Editing a nanobody against a SPOR domain

The target was a SPOR domain-containing protein from Rhodobacterales. Its binding site spanned a helix, neighboring strands and nearby loops.

Target sequence: PQTSSLDRPYIQIGIFSVEANANRTAQMMRDADLSPIVHEQSSSGRTFWRVVIGPAQTSAERNRMRETVRGLGFTDAYFVTN

Starting nanobody: QVQLVESGGGVVQAGGSLRLSCAASGSIYSIMIMAWYRQAPGNVRRLVAAIFSKGIIANYEDSVRGRFTISRDNAENTVSLQMNSLKPEDTAIYYCNVEYRLSGDAPGPSSWGQGTQVTVSS

Structures and binding outcomes were all predicted, with no affinity measurements behind them. Residues are numbered sequentially along each chain, not by an antibody scheme. Every edit was made in the binder, and each variant was compared with the working design, the best found up to that point.

Modeling suggested that E99K with R101Y, both in CDR3, greatly loosened binding. Binder E99 had hydrogen-bonded to target S17 and N21 and to the backbone of S17 and V18, whereas R101 only grazed target I15. No reliable complex emerged. Lysine cannot accept hydrogen bonds as glutamate does, a plausible cause, though the edits were not separated.

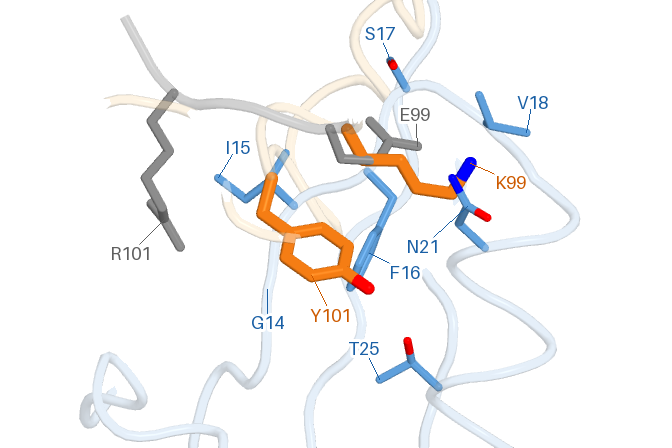
E99K and R101Y overlaid on the earlier pose near target I15, S17, V18 and N21, with old side chains gray, new ones orange and target residues blue. The close-ups each come from a single predicted structure, whose polar contacts are dashed; the text counts only contacts that most of the models share.

When I33L was applied in CDR1, predicted binding went up, and the edit was kept. Isoleucine had lain against target F16 and N21, while leucine met only N21. Elsewhere, the backbone of binder P107 gained a hydrogen bond to target R46, and E99 stopped packing against target V18. These shifts did not clearly explain the gain.

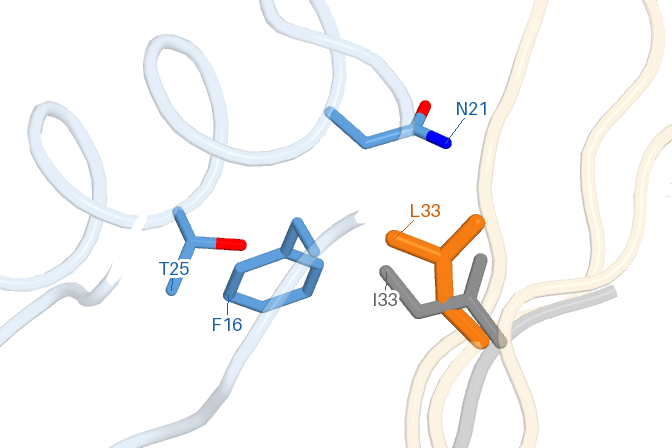
I33L beside target F16, N21 and T25.

Following L33D and the CDR3 edit S110D, the modeled complex was less stable. Binder D33 traded packing against target N21 for a salt bridge to R24, and D110 settled against target S17. However, binder N59 lost its hold on R24, and Y37 left target A20. The salt bridge may have displaced existing contacts rather than added to them.

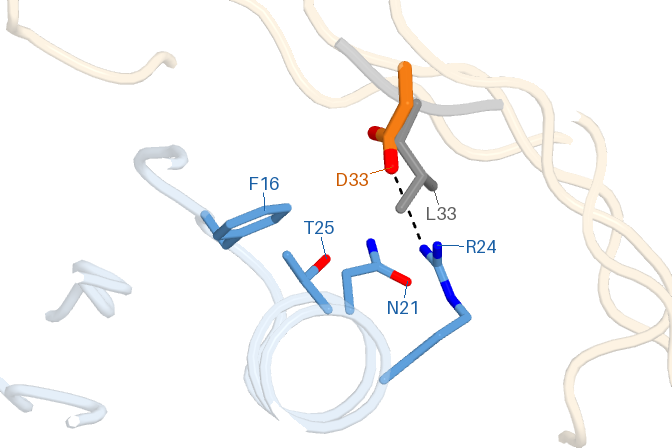
L33D beside target F16, N21, R24 and T25.

Prediction placed N97S, in CDR3, far below the working design. The asparagine had hydrogen-bonded to target N21, and with serine no dependable pose was found. Serine is polar too, but was probably too short to maintain that bond.

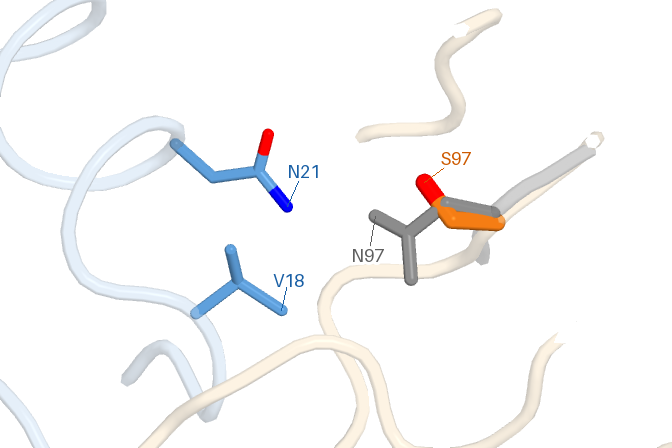
N97S overlaid on the earlier pose near target V18 and N21.

E99Y with R101K amounted to a large predicted loss. Binder R101 had only brushed target D76, and lysine preserved its charge. Tyrosine, however, removed the carboxylate bonded to target S17, V18 and N21, making it the likelier reason that the placement became uncertain.

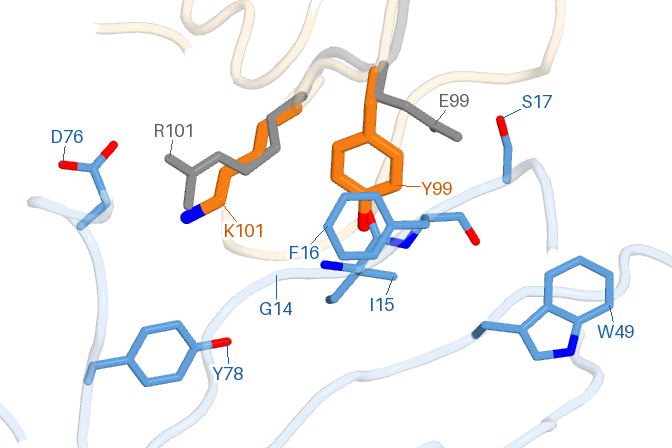
E99Y and R101K overlaid on the earlier pose near target F16, S17 and D76.

The model indicated that E99W alone greatly weakened binding, again leaving no trustworthy pose. This isolated position 99. Glutamate probably suited it because a carboxylate can accept hydrogen bonds from backbone amides, here just ahead of the target helix. Lysine, tyrosine and tryptophan could not be expected to reproduce that arrangement.

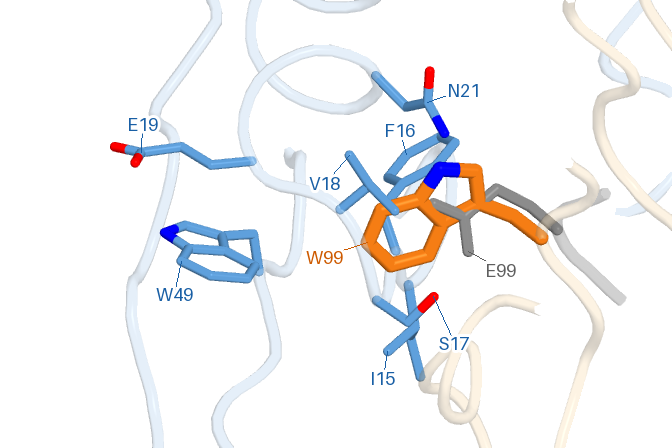
E99W overlaid on the earlier pose near target F16, S17, V18 and N21.

With L33V and the CDR3 edit D105R, predicted binding stayed about flat, and neither was kept. Valine reached target F16 as well as N21. Arginine rested against target Y78, giving up the hydrogen bond made by aspartate. Both edits may have been mild, or their effects may have canceled.

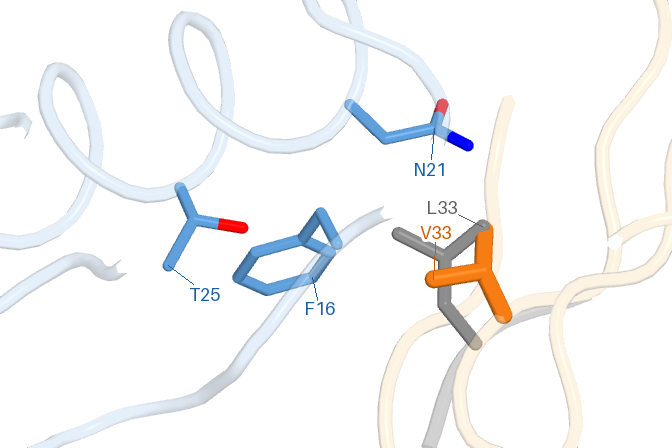
L33V beside target F16, N21 and T25.

After P109F and S110D in CDR3, the computed complex was much less stable and could not be placed with confidence. Binder P109 had only skirted target S17 and R46, and S110 target S17 and V18. Because an earlier variant containing S110D had retained a pose, suspicion fell on exchanging the rigid proline for a bulky ring.

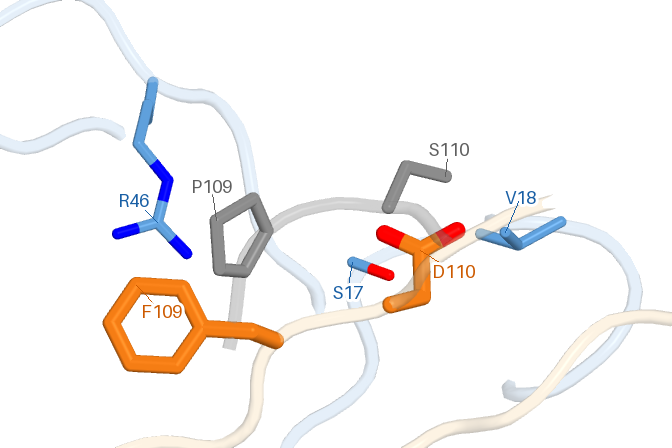
P109F and S110D overlaid on the earlier pose near target S17, V18 and R46.

The calculation put F52L with I57R, both in CDR2, far above the working design, and both were carried forward. Leucine kept target M28 and F74 but released T25. Arginine kept target M28 and L72 and extended to A32, a reminder that its long hydrocarbon stem can cover nonpolar surface. Binder M32 and N59 also gained packing against target F16 and M28, respectively. The pair may have seated the binder more closely, but neither edit could be credited alone.

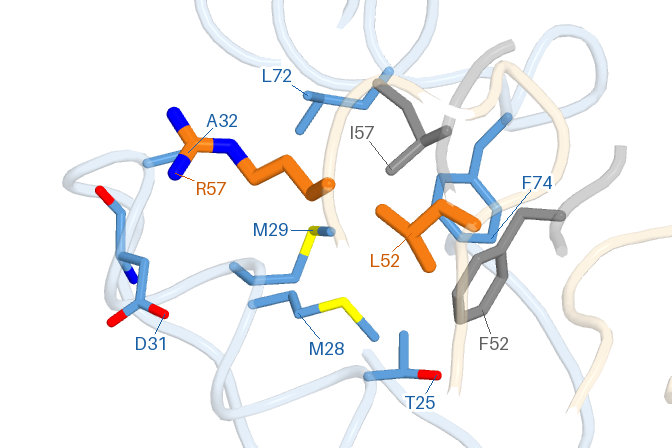
F52L and I57R beside target T25, M28, A32, L72 and F74.

M32L in CDR1 with G108K in CDR3 counted as a predicted gain, and both joined the working design. Leucine covered target G14, F16 and F74, as methionine had, while K108 only skimmed target I15, S17 and R46. Binder S30 and R101 gained hydrogen bonds to target D76 and its backbone, respectively, although R101 lost one to the backbone of target I13. The benefit may therefore have been indirect.

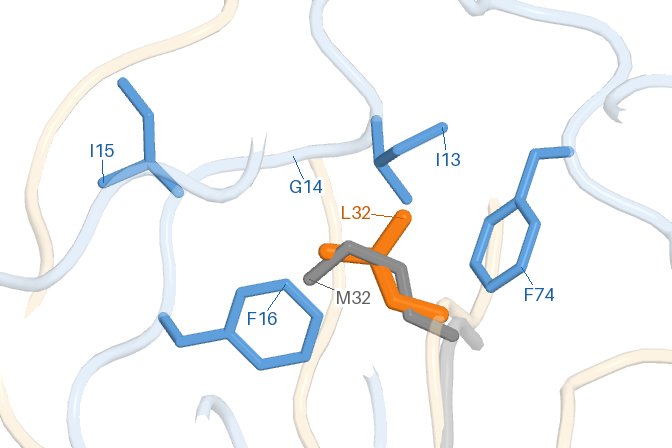
M32L beside target G14, F16 and F74.

The modeled complex suggested that L52F with R57S loosened binding sharply. Phenylalanine regained target T25. Serine hydrogen-bonded to the backbone of target L72 but abandoned arginine's packing across M28, D31, A32 and L72. That lost coverage, the returning aromatic bulk, or both could have been responsible.

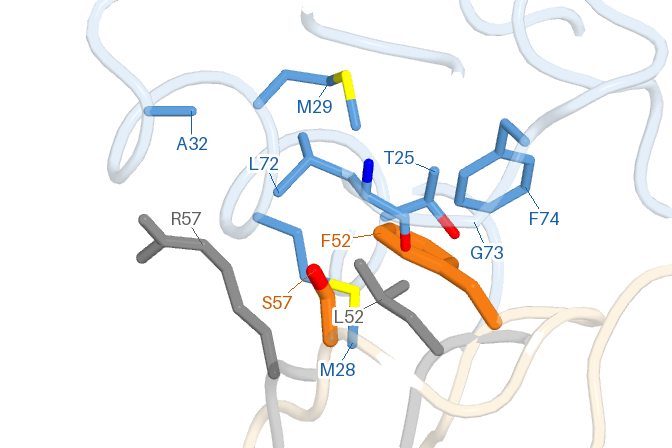
L52F and R57S beside target T25, M28, A32, L72 and F74.

When A35D in CDR1 and N97H were introduced, predicted binding fell steeply, with no convincing pose. Binder A35 had lain at the edge of target N21, and N97 had hydrogen-bonded to it. A new charge and a larger ring possibly crowded this closely fitted polar spot.

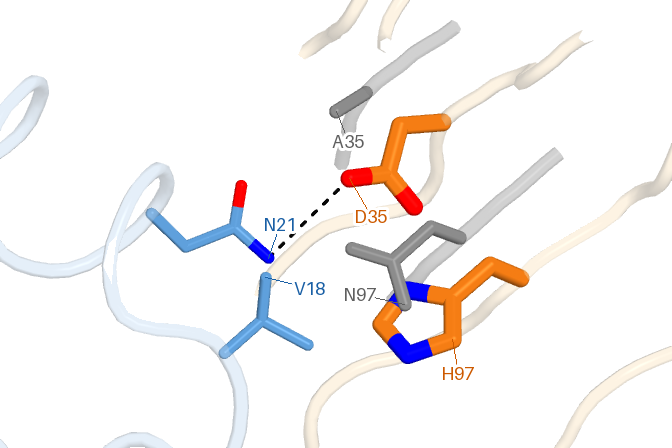
A35D and N97H near target V18 and N21.

Following A106L and P107A in CDR3, the predicted complex was less stable. Leucine reached target F48, which P107 had covered along with I15. The new alanine met target I15, F16 and S17, and its backbone hydrogen-bonded to R46. Yet binder S30 and S53 lost their bonds to target D76 and the G73 backbone. Removing proline may have let CDR3 shift at the other loops' expense.

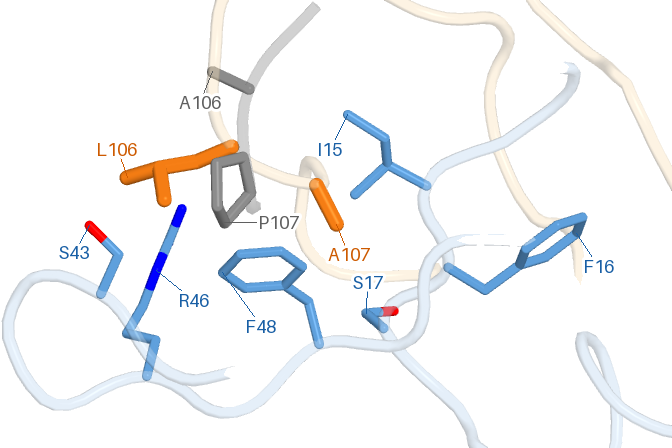
A106L and P107A beside target I15, F16, R46 and F48.

Prediction placed L52I about level with the working design, which was retained. Isoleucine packed against target M28 and F74 just as leucine had, suggesting that either branched shape suited this nonpolar patch.

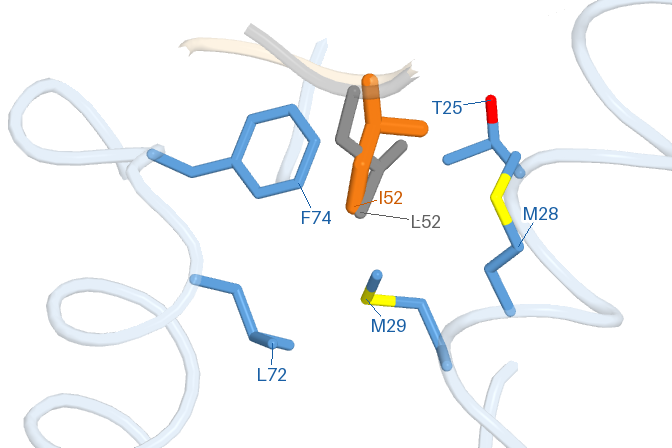
L52I beside target M28 and F74.

L32I with L52S came out as a predicted loss. Binder I32 kept target F16 but lost G14 and F74. Serine hydrogen-bonded to the backbone of target L72 and met G73 and F74, but no longer reached M28. The new bond apparently did not repay the reduced nonpolar coverage.

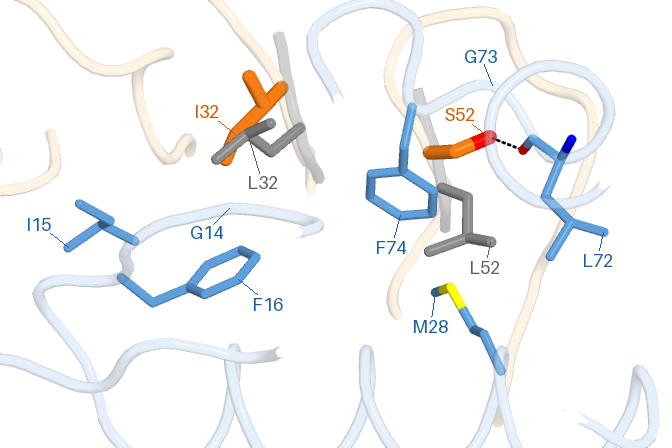
L32I and L52S beside target G14, F16, M28, L72 and F74.

Modeling indicated that L33I with R57M weakened binding. Isoleucine regained target F16, but reversed an edit that had helped on its own. Methionine kept target M28 and L72 while losing D31 and A32, and lacked arginine's positive charge near the acidic D31. Either edit could have contributed.

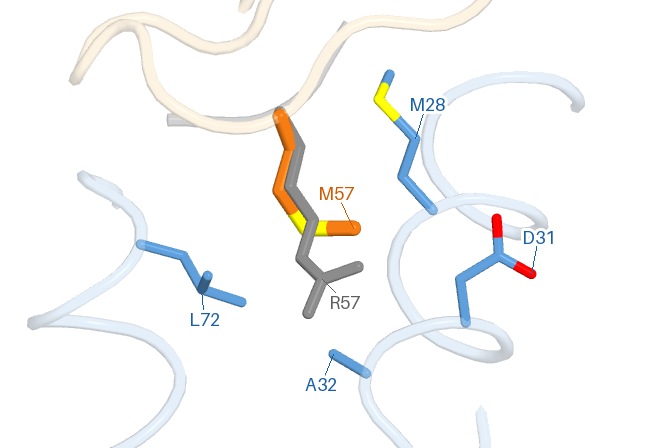
R57M beside target M28, D31, A32 and L72.

The best design overall carried M32L, I33L, F52L, I57R and G108K. It was predicted to bind far better than the starting nanobody, with a confidently modeled interface.

Final nanobody: QVQLVESGGGVVQAGGSLRLSCAASGSIYSILLMAWYRQAPGNVRRLVAAILSKGIRANYEDSVRGRFTISRDNAENTVSLQMNSLKPEDTAIYYCNVEYRLSGDAPKPSSWGQGTQVTVSS

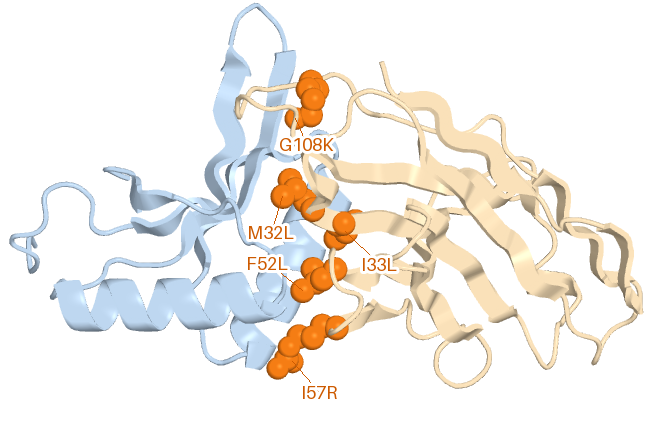
The final complex, with the target pale blue, the binder pale orange and side chains that differ from the start as orange spheres.

The predictions favored a precise polar anchor, with binder E99 bonded to target S17, V18 and N21, and binder N97 to N21. Around it, they favored leucine at binder position 33 and, less certainly, at 32, against target F16 and F74. Leucine or isoleucine at binder position 52 suited target M28 and F74, and the best combinations had arginine at 57, stretching across target M28, D31, A32 and L72. They disfavored replacing binder E99 or N97, as well as combinations that removed P107 or P109, put aspartate at 33 or 35, or traded CDR2 packing for a serine hydrogen bond.